The target is the excisionase from transposon Tn916.

Target sequence: MTYPKKVMSLKELAEYTGLPKKYFIEAYRSQDNNFAWKMNPGASNSKIMFDTEEFDAWRLRKLKAEVSAMRRRGCGVA

Starting antibody Fv, with heavy (HC) and light (LC) chains each numbered sequentially: VH: EVQLVESGGGLVQPKGSLKLSCAASGFTFSDSLMNWVRQAPGKGLEWVARIDTESFGGVTYYADSVKDRFTISRDDSQSMLYLQMNNLKTEDTAMYYCVRGNFQYWGQGTSVTVSS VL: DIQMTQSPASLSASVGETVTITCRASGNDNGFLAWFQQKQGKSPQLLVYNVLFLQDGVPSRFSGSGSGTQYSLKINSLQPEDFGSYYCQHFSPEYATFGGGTKLEIK

A model of the two together, with the target as the first chain:
């Protein structure tokens, strides 16, 4: 996935990718987040910024892991 | 509340021209990528065109089926999206939807009929 | 551009049944895959984004899956309000491509 900037805000990413803001909020809150941070640490309403390359790598790893888990439960495409 | 209202559809002869408009409200239009999507009667959805924001260079993209005949444009000061359709063909007959770039928000559509 | 081949084109099923709709992509550019529902006379509505994730307000009987070039939408315990047309979509920032659609009719 090619992004127009190396660093993008949550709002920019939601508009550019077509994914809901909720998705990016959950990515930021994930335990393995190594790609997103608050622009102003300590501010409760700070913008959340993403390293787009690391975020996309995380997105793809999570999809692969979830598909594997669904196959074990019998929910996915074989 | 996001609203997208299309207008400008109608009946037009082959090789004619028509300009569609979409009035946007309820969001910062200048920050949003915008699309046109169409649906021929009884058929599926077909993406038509996309226009980026000025911060992303205002770049336009077109489906091959409409390239060089259709022009997408925007007026951020009026929160308007446009589709100029030239050299129309019968296969351009469809409902045309204005769609915000994240595809969560669709207008109600405006109908275009290209017929002799 | 990535093309989406959706199957079946139409499907009849009874309330309470489980149905699966599939899409095959012509290639894999690691873009985004979504599913839309369209009821007759209405604009399409987003059901599933990024392969797996339900849009807010979508019942949990819907699920998306797949990777690479093979994707599916599954509807468990089909309800009367689920009939209509379904479309998969491949999205990259430069373009979007829809599958041909599946018309789901309730017997």
């Amino acid at each position: 996935m090619t992004y127009p900037k190396k660093v993008m805000s949550l709002k920019e990413l939601a508009e550019y990718t077509g994914l809901p803001k909720k998705y990016f909020i959950e990515a930021y809150r994930s335990q393995d987040n190594n790609f997103a941070w608050k622009m102003n640490p300590g501010a409760s309403n700070s913008k959340i910024m993403f390293d787009t390359e690391e975020f996309d790598a995380w997105r793809l790893r999570k999809l692969k892991a979830e598909v594997s888990a669904m196959r074990r439960r019998g929910c996915g495409v074989a | 509340e996001v609203q997208l209202v299309e207008s400008g559809g109608g009946l037009v002869q082959p090789k004619g021209s028509l300009k569609l408009s979409c009035a946007a409200s309820g969001f910062t239009f200048s920050d949003s990528l915008m699309n046109w999507v169409r649906q021929a009667p009884g058929k599926g959805l077909e993406w038509v065109a996309r226009i980026d924001t000025e911060s992303f260079g205002g770049v336009t993209y077109y489906a091959d089926s409409v390239k060089d005949r259709f022009t997408i444009s925007r007026d951020d000061s009026q929160s308007m999206l446009y589709l100029q359709m030239n050299n129309l063909k019968t296969e351009d007959t469809a409902m045309y939807y204005c769609v915000r770039g994240n595809f969560q928000y669709w207008g109600q559509g405006t109908s275009v009929t290209v017929s002799s | 551009d990535i093309q989406m081949t959706q199957s079946p084109a139409s499907l009849s099923a009874s309330v309470g049944e489980t149905v699966t709709i599939t899409c095959r992509a012509s290639g894999n550019d690691n873009g985004f895959l979504a599913w839309f529902q369209q009821k007759q006379g209405k604009s399409p509505q987003l059901l599933v984004y990024n392969v797996l994730f339900l849009q807010d307000g979508v019942p949990s009987r819907f699920s998306g899956s797949g990777s690479g070039t093979q994707y599916s939408l599954k509807i468990n315990s089909l309800q009367p309000e689920d009939f209509g047309s379904y479309y998969c979509q491949h999205f990259s920032p430069e373009y979007a491509t829809f599958g041909g659609g599946t018309k789901l009719e309730i017997k």

All structures and binding effects here were computed, not measured.

## Trial 1: HC 33

The predicted outcome of HC p.Leu33Ala was no real change in binding, so the starting design remained the parent. In CDR-H1, leucine had rested against target Glu15 and Tyr16, whereas alanine only grazed Glu15. That packing apparently added little.

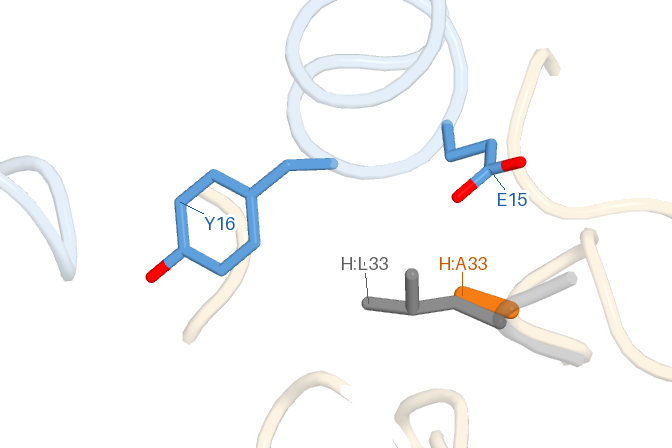
HC p.Leu33Ala beside target Glu15 and Tyr16, with the old side chain gray, the new one orange and target residues blue. Throughout, dashed lines are the polar contacts of just the one model drawn; a bond that most other predictions lack is treated as absent in the text.

## Trial 2: LC 93

LC p.Pro93Glu came out as likely looser than the parent. The CDR-L3 proline had contacted target Met1 and Tyr16. A charge may suit that nonpolar patch poorly, but the variant could not be placed reliably enough to tell.

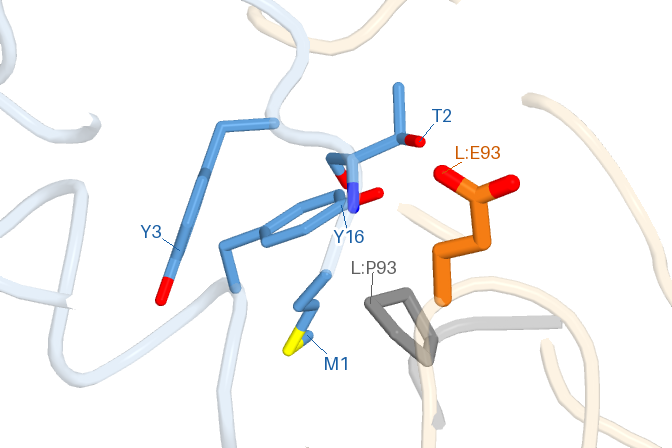
LC p.Pro93Glu with target Met1, Thr2, Tyr3 and Tyr16.

## Trial 3: LC 94

With LC p.Glu94Pro, modelled binding rose sharply, giving a new parent. The CDR-L3 glutamate had no stable target contact, and proline merely brushed target Tyr16. Elsewhere, LC Asp29 gained a backbone-to-backbone hydrogen bond with target Met1, while HC Arg50 lost its bond to the target Tyr16 backbone. Proline restricts the backbone, so the benefit may have come from loop shape.

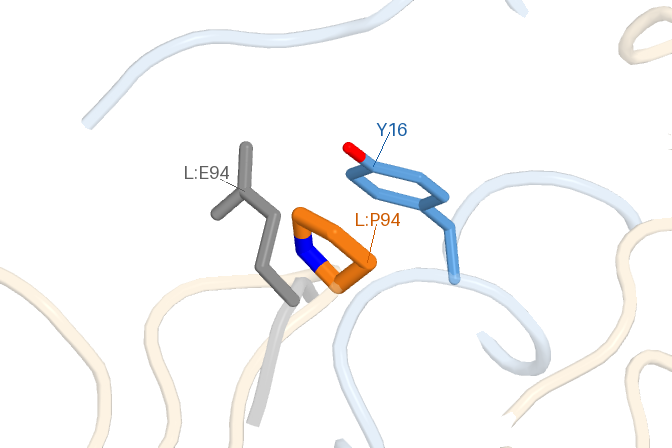
LC p.Glu94Pro near target Tyr16.

## Trial 4: HC 31, LC 56 and 92

The HC p.Asp31Pro/LC p.Asp56Gly/LC p.Ser92Asn variant was predicted to bind less strongly than the parent. Salt bridges from HC Asp31 to target Lys11 and from LC Asp56 to target Lys22 disappeared, while LC 92 stayed marginal to target Met1. Lost charge pairing was a plausible cause, though no substitution was isolated.

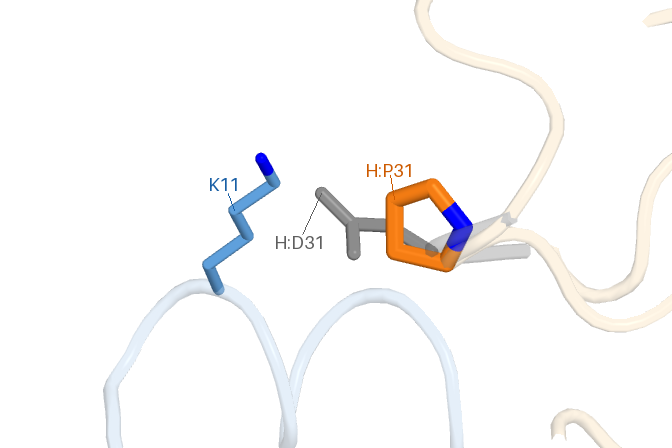
HC p.Asp31Pro beside target Lys11.

## Trial 5: LC 29

LC p.Asp29Val made predicted binding much weaker. This CDR-L1 position lost its backbone bond with target Met1, and LC Asn30 and LC Asn50 lost packing against target Leu60 and Leu63, respectively. Valine has the same backbone groups, so its branched side chain may have acted by shifting the loop.

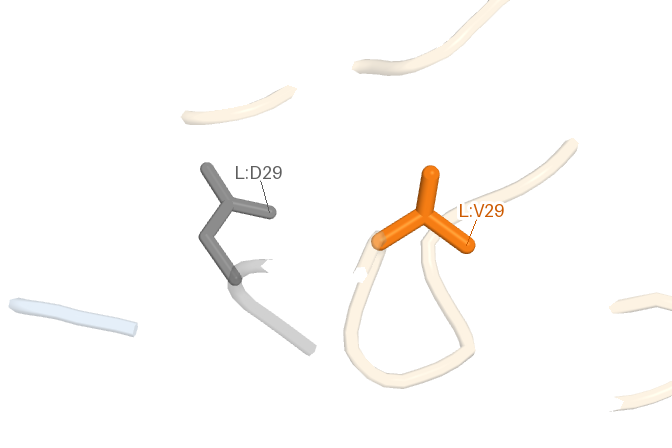
LC p.Asp29Val, with the old binder overlaid on the new pose and no target residue near enough to draw.

## Trial 6: HC 55

The computed outcome of HC p.Ser55Lys was essentially unchanged binding, and the parent stayed. Both side chains at this CDR-H2 position only skimmed target Lys5 and Glu12, and lysine found no salt bridge. HC Phe56 lost its contact with target Tyr16 at no evident cost.

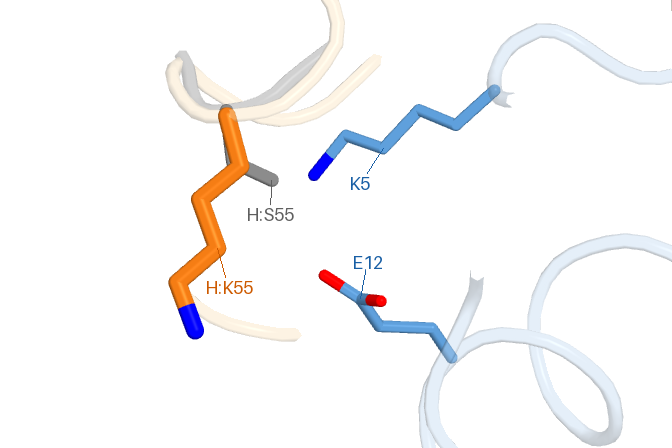
HC p.Ser55Lys near target Lys5 and Glu12.

## Trial 7: HC 33 and 52, LC 55

HC p.Leu33Ala/HC p.Asp52Phe/LC p.Gln55Ala was modelled as tighter than the parent and replaced it. HC Phe52 lay against target Glu15 and Tyr16, where aspartate had made no lasting contact. HC Ala33 touched only target Glu15, and LC 55 gave up a faint contact with target Pro20.

Target Glu15 lost its salt bridge to HC Arg100 but gained packing from HC Thr53 and HC Phe56, and its backbone bonded to HC Arg50. The alanine, neutral alone, may have made room for the new ring, although the credit belongs to the set.

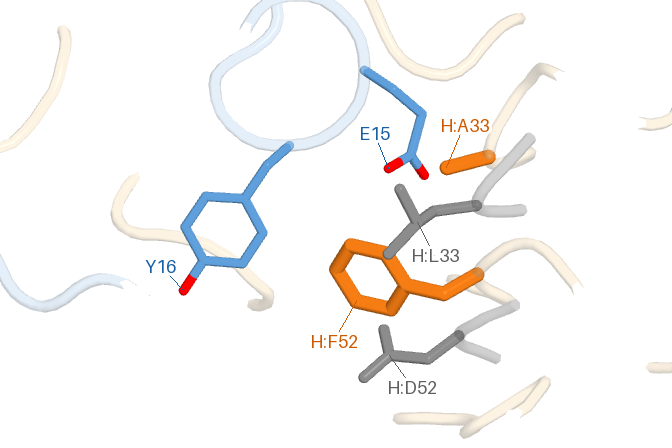
HC p.Leu33Ala/HC p.Asp52Phe with target Glu15 and Tyr16.

## Trial 8: LC 93

With LC p.Pro93Tyr, modelled binding dropped. Tyrosine traded proline's contacts with target Met1 and Tyr16 for Thr2, Tyr3 and Pro4. Target Glu15 regained the HC Arg100 salt bridge but lost packing from HC Ala33, HC Phe52 and HC Thr53. Together with the glutamate result, this suggested a preference for compact, rigid proline.

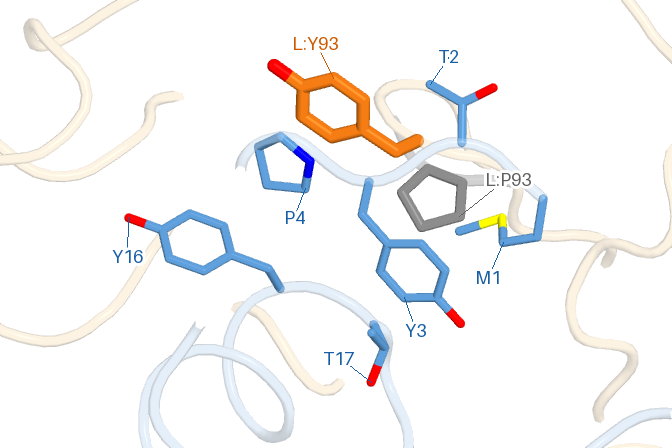
LC p.Pro93Tyr with target Met1 through Pro4, Tyr16 and Thr17.

## Trial 9: HC 32

The HC p.Ser32Arg variant seemed, in the model, to bind less strongly than the parent. The CDR-H1 serine had scarcely reached target Glu15. Arginine formed a salt bridge with it, but also approached target Lys21, and HC Phe52 lost its packing on target Glu15. Repulsion and disturbed packing may have outweighed the new pairing.

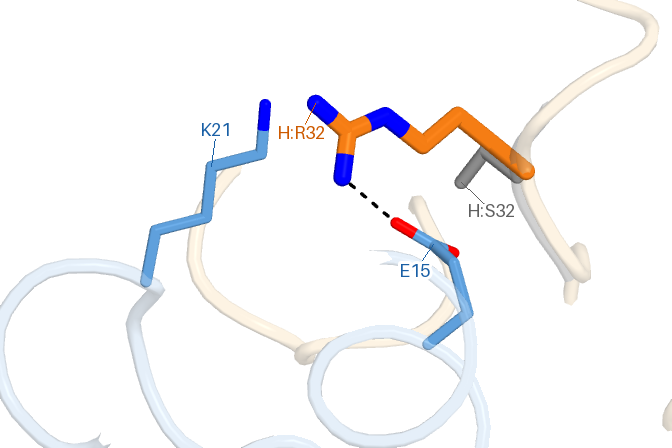
HC p.Ser32Arg with target Glu15 and Lys21.

## Trial 10: HC 53

HC p.Thr53Ser made predicted binding stronger and was carried forward. In CDR-H2, threonine had simply leaned on target Glu15, whereas serine hydrogen-bonded to it through both backbone and side chain. Removing the methyl group probably let these polar groups line up better.

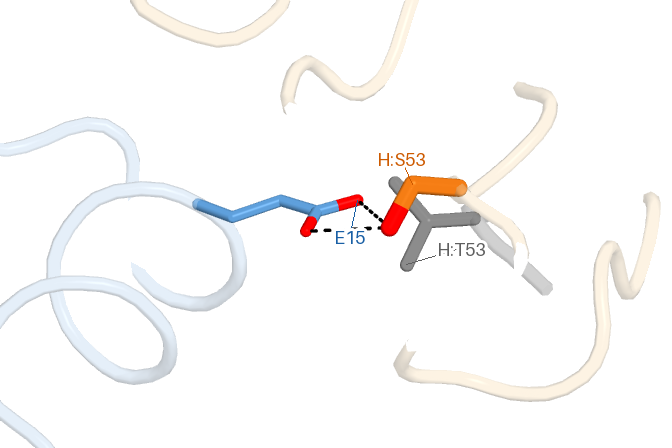
HC p.Thr53Ser beside target Glu15.

## Trial 11: LC 32

The outcome of LC p.Phe32Trp was a predicted loss of binding. Both rings at this CDR-L1 position contacted target Met1, Thr17, Leu19 and Arg59. However, LC Asp29 lost its bond to target Met1, and HC Phe52 its packing on target Glu15. The larger ring may have nudged the partners out of register.

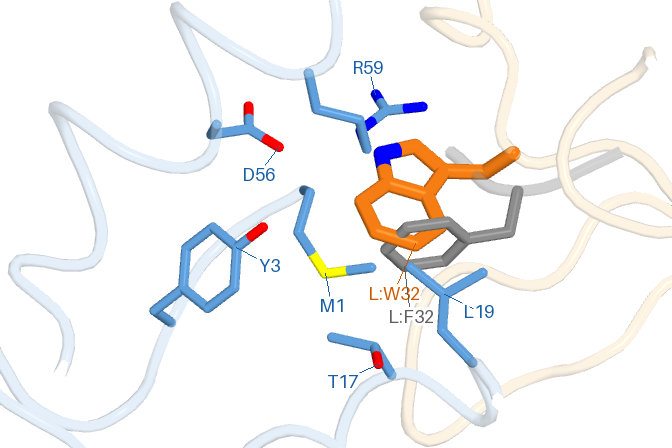
LC p.Phe32Trp among target Met1, Tyr3, Thr17, Leu19, Asp56 and Arg59.

## Trial 12: HC 33, LC 32 and 91

HC p.Ala33Lys/LC p.Phe32Met/LC p.Phe91Gln was computed to be far looser than the parent. Lysine bonded to the backbone of target Glu15 and Tyr16, while HC Arg50 lost its own bond there. Methionine no longer reached target Arg59, and glutamine kept only a trace of the CDR-L3 contact with target Thr17. Thinner aromatic packing and crowding by lysine could both have contributed.

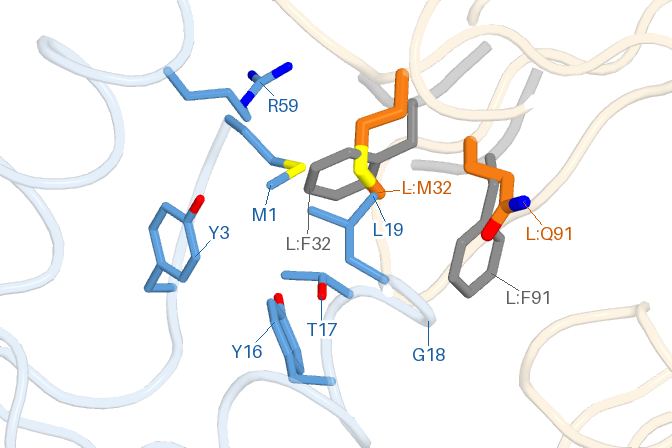
LC p.Phe32Met/LC p.Phe91Gln with target Met1, Tyr3, Tyr16 through Leu19, and Arg59.

## Trial 13: HC 102

With HC p.Asn102Ser, modelled binding held steady, and the parent was kept. Either CDR-H3 residue sat against target Gly18, suggesting that this contact did not need the amide.

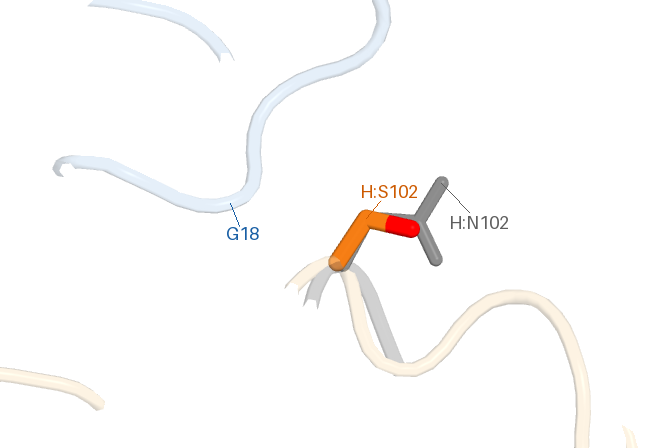
HC p.Asn102Ser beside target Gly18.

## Trial 14: LC 52

The LC p.Leu52Ile variant was expected to bind about as strongly as the parent and was not kept. Isoleucine preserved the CDR-L2 packing against the target helix at Leu63 and Glu66 and added Met70. Either aliphatic shape seemed adequate.

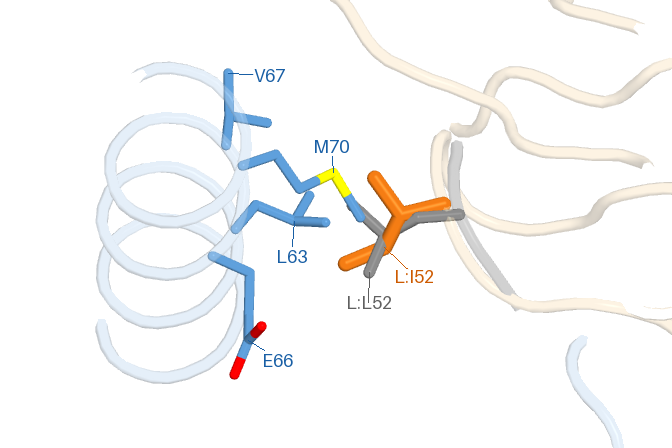
LC p.Leu52Ile with target Leu63, Glu66, Val67 and Met70.

## Trial 15: HC 33 and 56, LC 49

HC p.Ala33Phe/HC p.Phe56Val/LC p.Tyr49Arg made predicted binding much weaker. HC Phe56 had spanned target Pro4, Met8, Glu12, Glu15 and Tyr16, but valine reached only Pro4 and Lys5. In the framework, LC 49 moved from target Pro20 and Tyr23 to Gly18 and Leu19. HC Phe33 added contact with target Tyr16, yet HC Arg50, HC Phe52 and HC Ser53 each lost an interaction with target Glu15. The returning HC Arg100 salt bridge apparently could not compensate, and the individual effects remained unresolved.

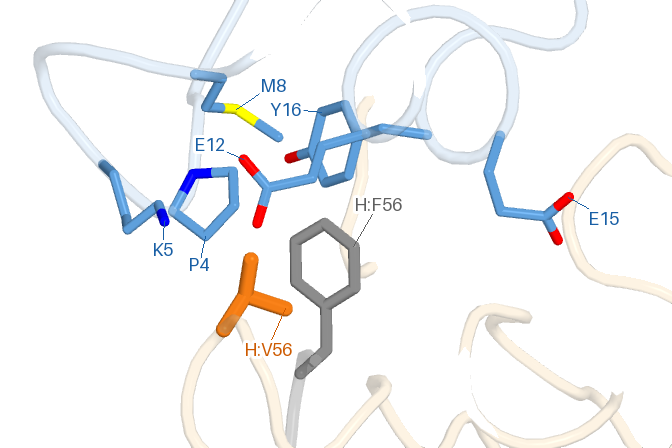
HC p.Phe56Val with target Pro4, Lys5, Met8, Glu12, Glu15 and Tyr16.

## Trial 16: HC 56, LC 31 and 32

The predicted outcome of HC p.Phe56Met/LC p.Gly31Ser/LC p.Phe32Leu was no real change, so the parent stood. Methionine kept target Glu12, Glu15 and Tyr16 while releasing Pro4 and Met8. Leucine retained all the partners of LC Phe32, and LC 31 remained peripheral. In this combination, aliphatic bulk seemed able to stand in for the rings.

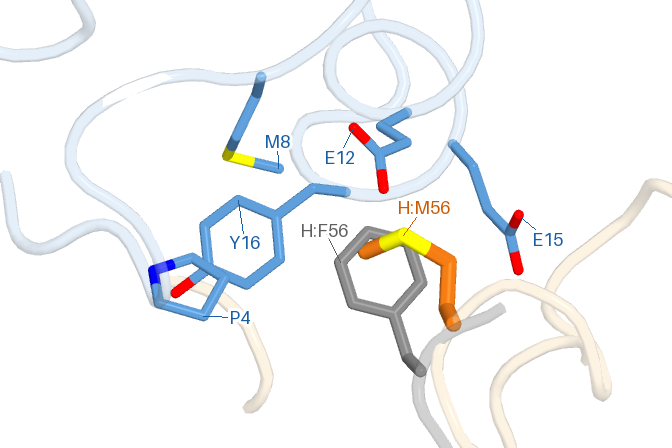
HC p.Phe56Met with target Pro4, Met8, Glu12, Glu15 and Tyr16.

## Trial 17: LC 50

LC p.Asn50Gly was modelled as on par with the parent and was not adopted. The CDR-L2 asparagine had hydrogen-bonded to target Tyr23 and Arg59 and nestled against Leu19 and Leu63. Glycine hardly reached target Leu19, and LC Asp29 also lost its bond to target Met1. The contacts did not explain why these losses were tolerated.

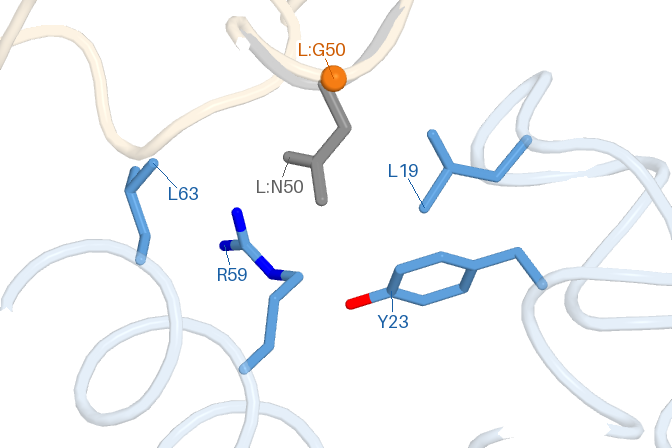
LC p.Asn50Gly with target Leu19, Tyr23, Arg59 and Leu63.

## What the predictions favored

The best design came from trial 10 and was predicted to bind far more strongly than the start. It carried HC p.Leu33Ala/HC p.Asp52Phe/HC p.Thr53Ser/LC p.Gln55Ala/LC p.Glu94Pro.

Final sequence: VH: EVQLVESGGGLVQPKGSLKLSCAASGFTFSDSAMNWVRQAPGKGLEWVARIFSESFGGVTYYADSVKDRFTISRDDSQSMLYLQMNNLKTEDTAMYYCVRGNFQYWGQGTSVTVSS VL: DIQMTQSPASLSASVGETVTITCRASGNDNGFLAWFQQKQGKSPQLLVYNVLFLADGVPSRFSGSGSGTQYSLKINSLQPEDFGSYYCQHFSPPYATFGGGTKLEIK

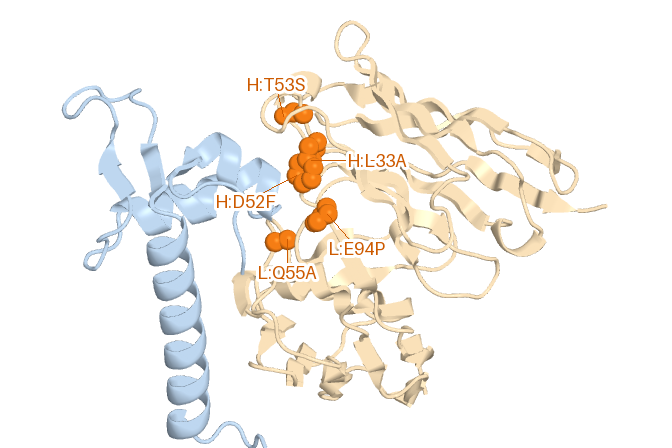
The final complex, with the target pale blue, the binder pale orange and side chains that differ from the start as orange spheres.

The predictions favored surrounding target Glu15 and Tyr16 with packing and hydrogen bonds: a small HC Ala33 paired with HC Phe52, serine at HC 53, arginine at HC 50 and a large hydrophobic residue at HC 56. Around target Met1, they favored prolines at LC 93 and LC 94, aspartate over valine at LC 29, and a hydrophobic residue no larger than phenylalanine at LC 32. The acids facing target Lys11 and Lys22 and the aromatics at LC 49 and LC 91 also looked worth keeping, though that evidence came only from combined substitutions.

HC 55, HC 102, LC 50 and LC 52 tolerated the changes tried. The predictions argued against tryptophan at LC 32, replacing LC Pro93 and placing a positive charge near target Lys21. Variants that gained a salt bridge to target Glu15 while losing packing around it consistently fared worse.